# Nanobody swaps against a Corynebacterium thioesterase

Target thioesterase: MARMVATVQERPLSAGEIAIFNAHNHGFGELLGLDFTFVSKDEVRAQLEVKPEHHQPWGAANGGLYCSIAESVGSIASFVAAAAPVVGINNNTDFIRSVSDGILEAVATPVQLGRRTHIWCIEMHQAGKLIARTNLRTMVNP

Starting nanobody, numbered sequentially along the chain: DVQLVESGGGLVQPGGSLRLSCAASESILSKFSMAWYRQGPGEQRELVAVIDSEGGTDYADSVKGRFTISRDNAKNMVYLLMSNLRPEDTAVYYCNRNVRQPWGQGTQVTVSS

Backbone model:
């Protein structure tokens, strides 16, 4: 983690560094099946295959899936940009289209990077269509 | 879950070459980065090479210039071409998607001194 944070201040992570990061991203990211694909100090991307365990009873992905993807991607983006510990303090997610399978692609970009707080926008797409959008507020050095 | 089957290992002299293959049971893995790992006797498993879904590659410093990772998405295959092999390359080699898949049996590469 410390080397990743130092590296990302100068350049985006390489494919190998991202593979190492994903391999150590245990817990909720692993549970979701989330794979990071691009990591820099001002943009983070990830993707996820939508599977039955992500579904609500009617077969579409649960709205909470989008919140969860955005929380994970946005928190990593905030952590990398701050080079410091962060915690999420608000997650506001709009559910725009439903999906039931295939790949969701998430992109986090900064809205405001303050000394004590960040706001990140996470857009989630499938095949170029906007599926969900999140504003995530984080606290730096909580 | 997707199954991954490694093959192509064997006994080879130092300086020799081998091509490892990784067969995936489903085409969905073509959308993800795939990687080769290796584990020598009594050692931790280490990343050797990675190829992303768009063909971008990266390598461990110990194998740069000697190993080439590639993929054939039409056949659901990932390859590792190993050249100029050294005794230090002796290990069981595995492929995986960011350790998100169950590990296969691997394929043994032995480089005799």

Every structure and outcome here is a computed prediction; no binding was measured.

## Tyrosines in place of Phe32 and Asp58

Problem: Is this variant worth pursuing for binding?

Solution: No, it is predicted to bind far worse than the starting design. There, CDR1's Phe32 rests against target strand residues Asp35, Gln47 and Ile103, while CDR2's Asp58 hydrogen-bonds to target Ser14 and the Gly16 backbone. The variant has no reliable placement, and neither swap can be singled out.

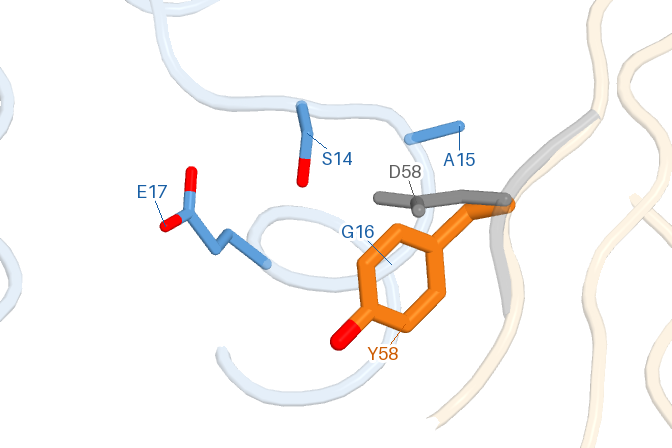
Tyrosine (orange) in place of Asp58 (gray), overlaid on the earlier pose beside target Ser14 and Gly16 (blue). Here and below, any dashes link polar atoms that lie close in one sampled model; only those that persist from model to model count as bonds in the text.

## Valine in place of Ile28, asparagine in place of Arg100

Problem: Is this pair deleterious to binding?

Solution: Yes, severely, the model predicts. CDR1's Ile28 contacts target Glu49 and Ile103. CDR3's Arg100 forms a salt bridge with target Asp35 and hydrogen-bonds to the Asn22 and Leu34 backbones. The shorter replacements may not reach, and no dependable pose emerges.

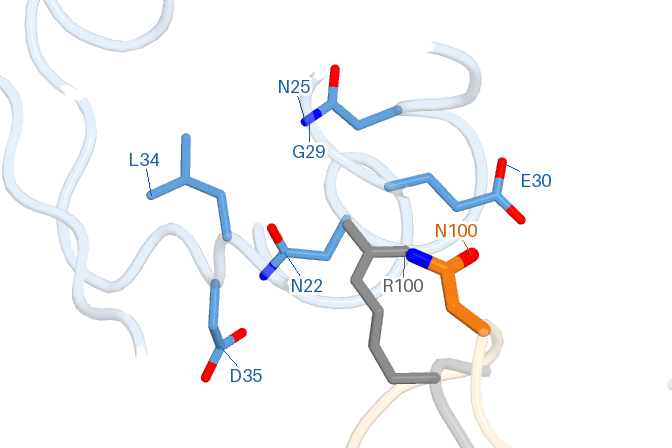
Asparagine in place of Arg100, near target Asn22, Leu34 and Asp35.

## Glycine in place of Val99

Problem: What's the binding outcome of this swap?

Solution: A predicted improvement, making this the current lead. CDR3's Val99 sits against Ala23 on a target helix, which glycine only grazes. Binder Arg100 also loses its packing against target Glu30. The contacts don't explain the gain; perhaps glycine lets the loop bend more comfortably.

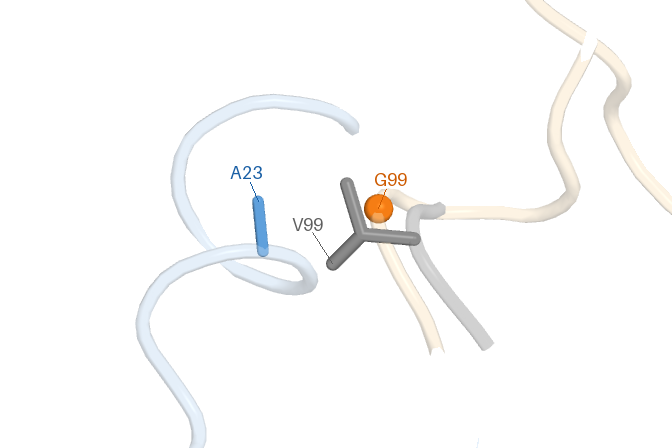
Glycine in place of Val99, beside target Ala23.

## Tryptophan in place of Phe32, tyrosine in place of Arg97

Problem: Is this variant worth pursuing?

Solution: No, its predicted binding is far below the current lead's. Tyrosine cannot reproduce the salt bridge from CDR3's Arg97 to target Asp35, and tryptophan may crowd the strands beneath Phe32. The placement is too uncertain to tell which matters.

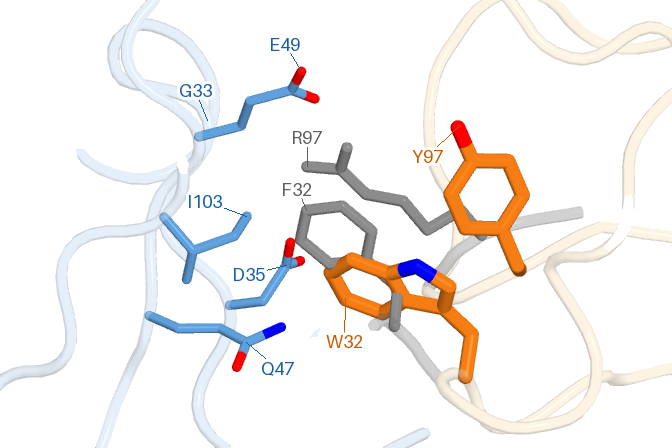
Tryptophan at 32 and tyrosine at 97, near target Asp35, Gln47 and Ile103.

## Asparagine in place of Ile28, threonine in place of Arg97

Problem: Are these swaps deleterious to binding?

Solution: Yes, the prediction is worse. Ile28's packing and Arg97's salt bridge disappear, and neither small polar replacement finds a lasting partner. Binder Phe32 also loses target Asp35, Gln47 and Ile103, suggesting that CDR1 loosens from the strands.

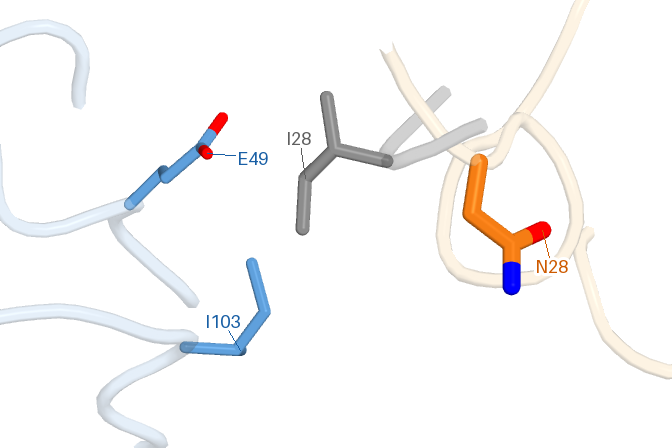
Asparagine in place of Ile28, near target Glu49 and Ile103.

## Tyrosine in place of Phe32

Problem: What's the binding outcome of this swap alone?

Solution: A predicted reduction. Tyrosine keeps target Ile103 and hydrogen-bonds to target Glu49, but gives up phenylalanine's packing against Asp35 and Gln47. Binder Ile28 loses Glu49 too. In this setting, the new bond apparently fails to repay the lost packing.

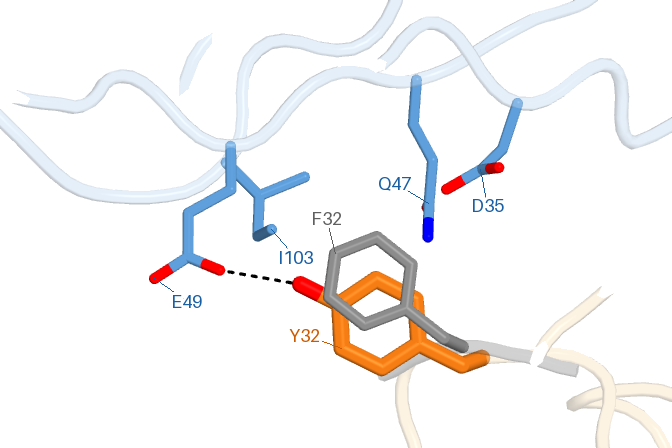
Tyrosine in place of Phe32, among target Asp35, Gln47, Glu49 and Ile103.

## Isoleucine in place of Arg100, arginine in place of Gln101

Problem: Is this variant worth pursuing?

Solution: Yes, it is predicted to bind better and becomes the current lead. Ile100 trades arginine's hydrogen bonds and salt bridge for packing against target Asn22, Gly33 and Asp35. Gln101 only brushes target Glu30, whereas Arg101 lies against Glu30 and Leu31, bringing positive charge to an acidic spot.

Binder Arg97 switches its salt bridge from target Asp35 to Glu49, and framework Tyr37 gains a hydrogen bond to the target's Ala19 backbone. The credit belongs to the pair.

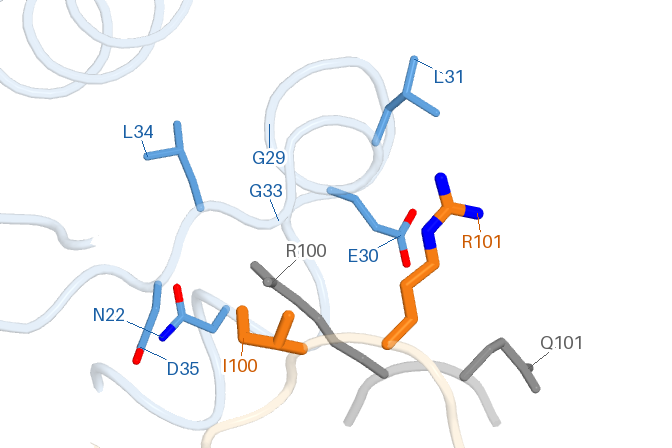
Isoleucine at 100 and arginine at 101, near target Asn22, Glu30 and Asp35.

## Phenylalanine in place of Asp58

Problem: Is this swap deleterious to binding?

Solution: Yes, strongly so in the prediction, which finds no convincing pose. Asp58 hydrogen-bonds to target Ser14 and the Gly16 backbone at the start of a helix, where exposed amide groups typically welcome a carboxylate. A bulky, nonpolar ring cannot make those bonds, which probably explains the loss.

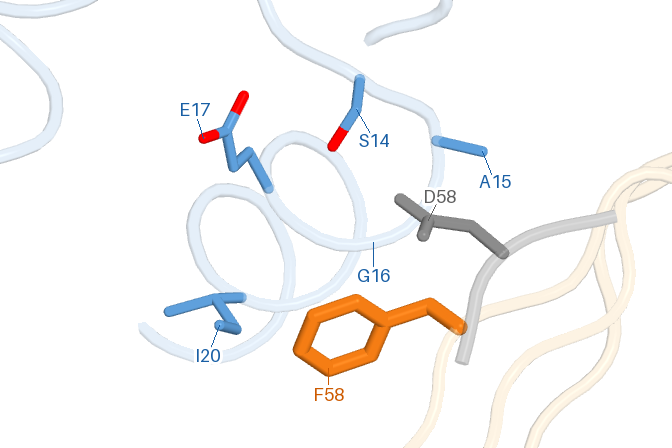
Phenylalanine in place of Asp58, beside target Ser14, Ala15 and Gly16.

## Phenylalanine in place of Lys31, tyrosine in place of Phe32

Problem: What's the binding outcome of this pair?

Solution: A predicted improvement, and both swaps join the current lead. Phe31 preserves lysine's backbone hydrogen bond to target Gln47 and adds hydrophobic contact with target Ile103. Tyr32 rests on target Asp35, leaving Phe32's former partners Gln47 and Ile103. Tyrosine alone hurt an earlier lead, so its effect may depend on Phe31 or the altered CDR3.

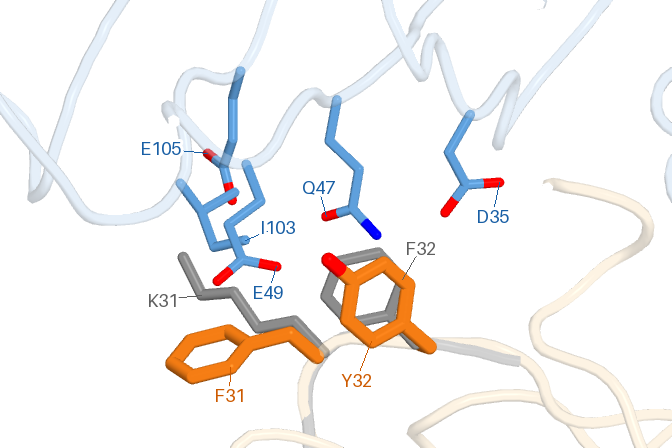
Phenylalanine at 31 and tyrosine at 32, near target Asp35, Gln47 and Ile103.

## Leucine in place of Ile100

Problem: Is this variant worth pursuing?

Solution: No, it is predicted to bind worse. Both isomers contact target Asn22 and Asp35, although framework Leu47 loses target Ala19. The contacts explain little; isoleucine's branching near the backbone may position CDR3 better.

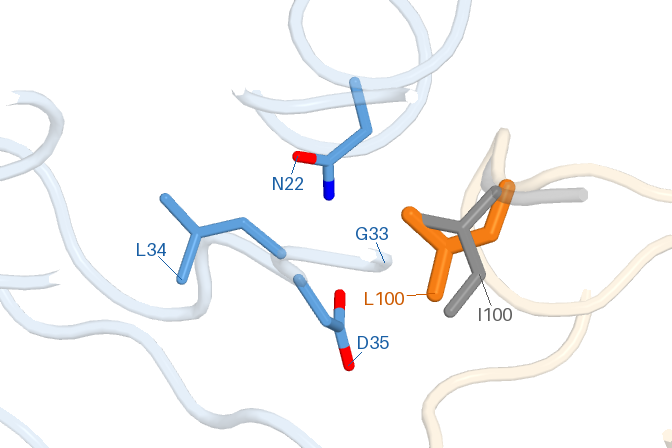
Leucine in place of Ile100, beside target Asn22 and Asp35.

## Histidine in place of Gly99, proline in place of Arg101

Problem: Is this pair deleterious to binding?

Solution: Yes, the modelled loss is large, with no trustworthy pose. Gly99 skims target Ala19, Asn22 and Ala23, where histidine may not fit. Proline restricts the backbone and removes the salt bridge Arg101 makes with target Glu30 in the current lead.

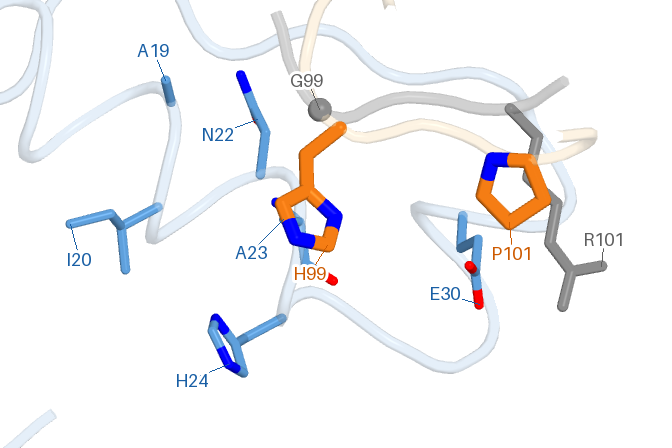
Histidine at 99 and proline at 101, overlaid on the earlier pose near target Ala23 and Glu30.

## Aspartate in place of Gly99, isoleucine in place of Arg101

Problem: What's the binding outcome of these swaps?

Solution: A large predicted reduction, with the placement left unresolved. Aspartate puts charge where glycine skims a mostly nonpolar target helix face, and isoleucine cannot form Arg101's salt bridge with target Glu30. Either could be responsible.

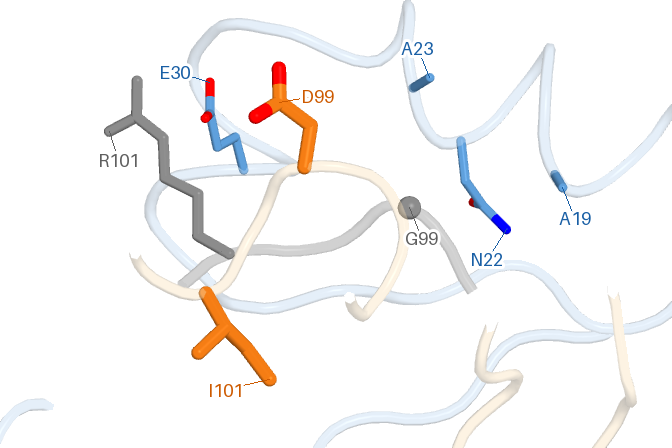
Aspartate at 99 and isoleucine at 101, near target Ala19, Ala23 and Glu30.

## Alanine in place of Val50, aspartate in place of Asn98

Problem: Is this variant worth pursuing?

Solution: No, predicted binding is far worse, with no credible pose. CDR2's Val50 covers target Ala15, which alanine may not reach. CDR3's Asn98 hydrogen-bonds to target Asn22, Asp35 and the Phe36 backbone. Aspartate lacks its side-chain hydrogen donor and could repel Asp35.

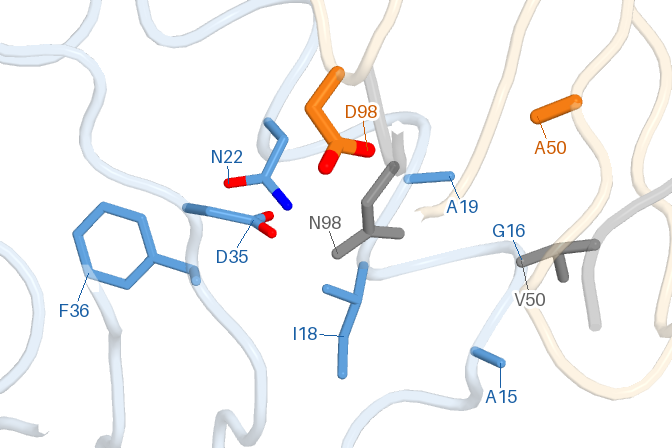
Alanine at 50 and aspartate at 98, near target Ala15, Asn22, Asp35 and Phe36.

## Methionine in place of Tyr32, glutamate in place of Asp58

Problem: Are these swaps deleterious to binding?

Solution: Yes, heavily, by prediction. Glu58 retains aspartate's hydrogen bonds and adds one to the target's Ala15 backbone. However, Met32 only brushes target Asp35, where tyrosine packs, and binder Phe31 loses its bond to target Gln47. CDR1 may have loosened, though the longer acid could also shift the binder.

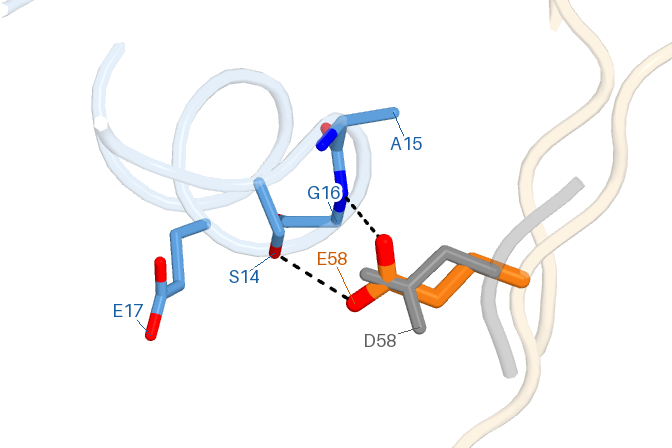
Glutamate in place of Asp58, beside target Ser14, Ala15 and Gly16.

## Proline in place of Ile28, leucine in place of Tyr32

Problem: What's the binding outcome of this pair?

Solution: A steep predicted reduction, without a settled pose. In the current lead, Ile28 only grazes target Glu49, but proline could distort CDR1. Leucine also removes the flat ring resting on target Asp35.

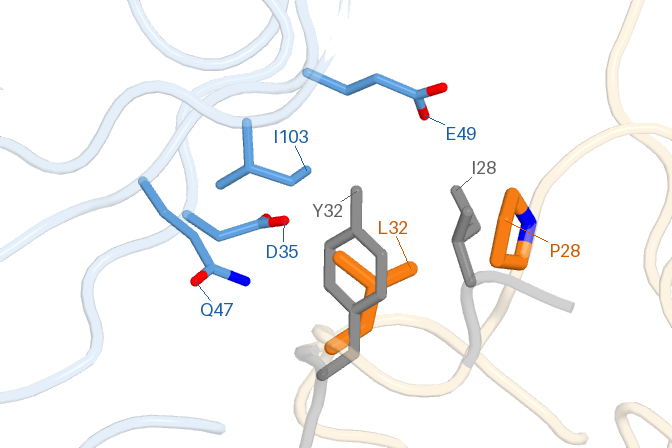
Proline at 28 and leucine at 32, near target Asp35, Glu49 and Ile103.

## Phenylalanine in place of Asn98, tyrosine in place of Arg101

Problem: Is this variant worth pursuing?

Solution: No, it is expected to bind far worse and cannot be placed reliably. The rings can supply neither Asn98's side-chain hydrogen bonds to target Asp35 and Phe36 nor Arg101's charge at target Glu30, and may also crowd the interface.

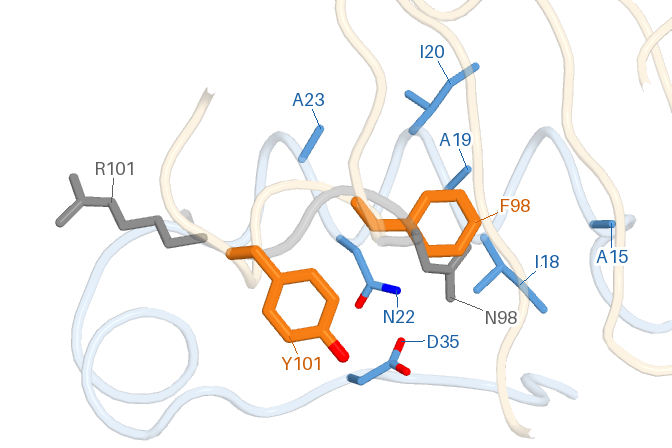
Phenylalanine at 98 and tyrosine at 101, overlaid on the earlier pose near target Asn22 and Asp35.

## Phenylalanine in place of Tyr32, alanine in place of Gly99

Problem: Is this pair deleterious to binding?

Solution: Yes, the predicted loss is large, and no dependable pose remains. The ring on target Asp35 loses its hydroxyl, while position 99 gains a methyl beside target Ala19, Asn22 and Ala23. Earlier leads tolerate Phe32 and even Val99, so these modest swaps may matter only in the remodelled interface.

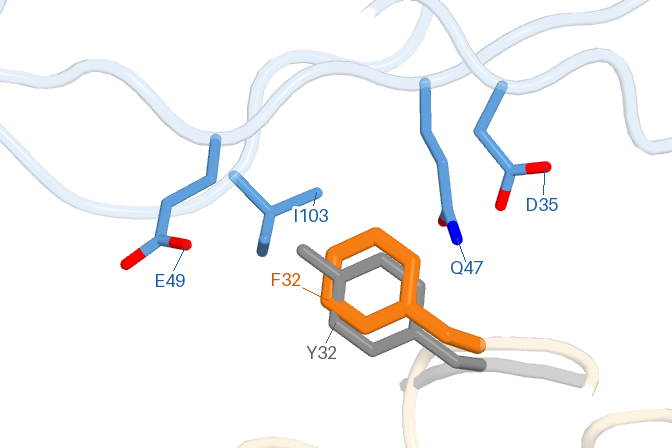
Phenylalanine in place of Tyr32, near target Asp35, Gln47 and Ile103.

## What this target wants from a binder

The best design carries Phe31, Tyr32, Gly99, Ile100 and Arg101. It has a confidently modelled interface and is predicted to bind far better than the start.

Final sequence: DVQLVESGGGLVQPGGSLRLSCAASESILSFYSMAWYRQGPGEQRELVAVIDSEGGTDYADSVKGRFTISRDNAKNMVYLLMSNLRPEDTAVYYCNRNGIRPWGQGTQVTVSS

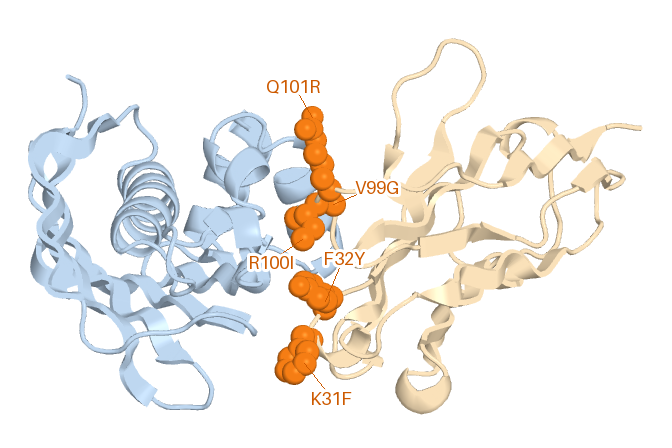
The final complex, with the target pale blue, the binder pale orange and changed side chains as orange spheres.

Along the target's helices, the predictions favor a short acid at binder position 58 for Ser14 and Gly16, nonpolar packing from Val50 and Leu47, a hydrogen bond from Tyr37, and glycine at 99.

Around target Asp35, they favor a neutral hydrogen-bonding amide at 98 and isoleucine at 100. Arginines at 97 and 101 meet target Glu49 and Glu30. On the strands, they favor neighboring rings, with Phe31 on target Ile103 and Tyr32 on target Asp35.

They argue against a ring at 58, leucine at 100, and tyrosine at 32 without its accompanying swaps. Replacing Ile28, Arg97, Asn98, Gly99 or Arg101, or losing the ring at 32, also looks risky, though that evidence comes only from paired swaps.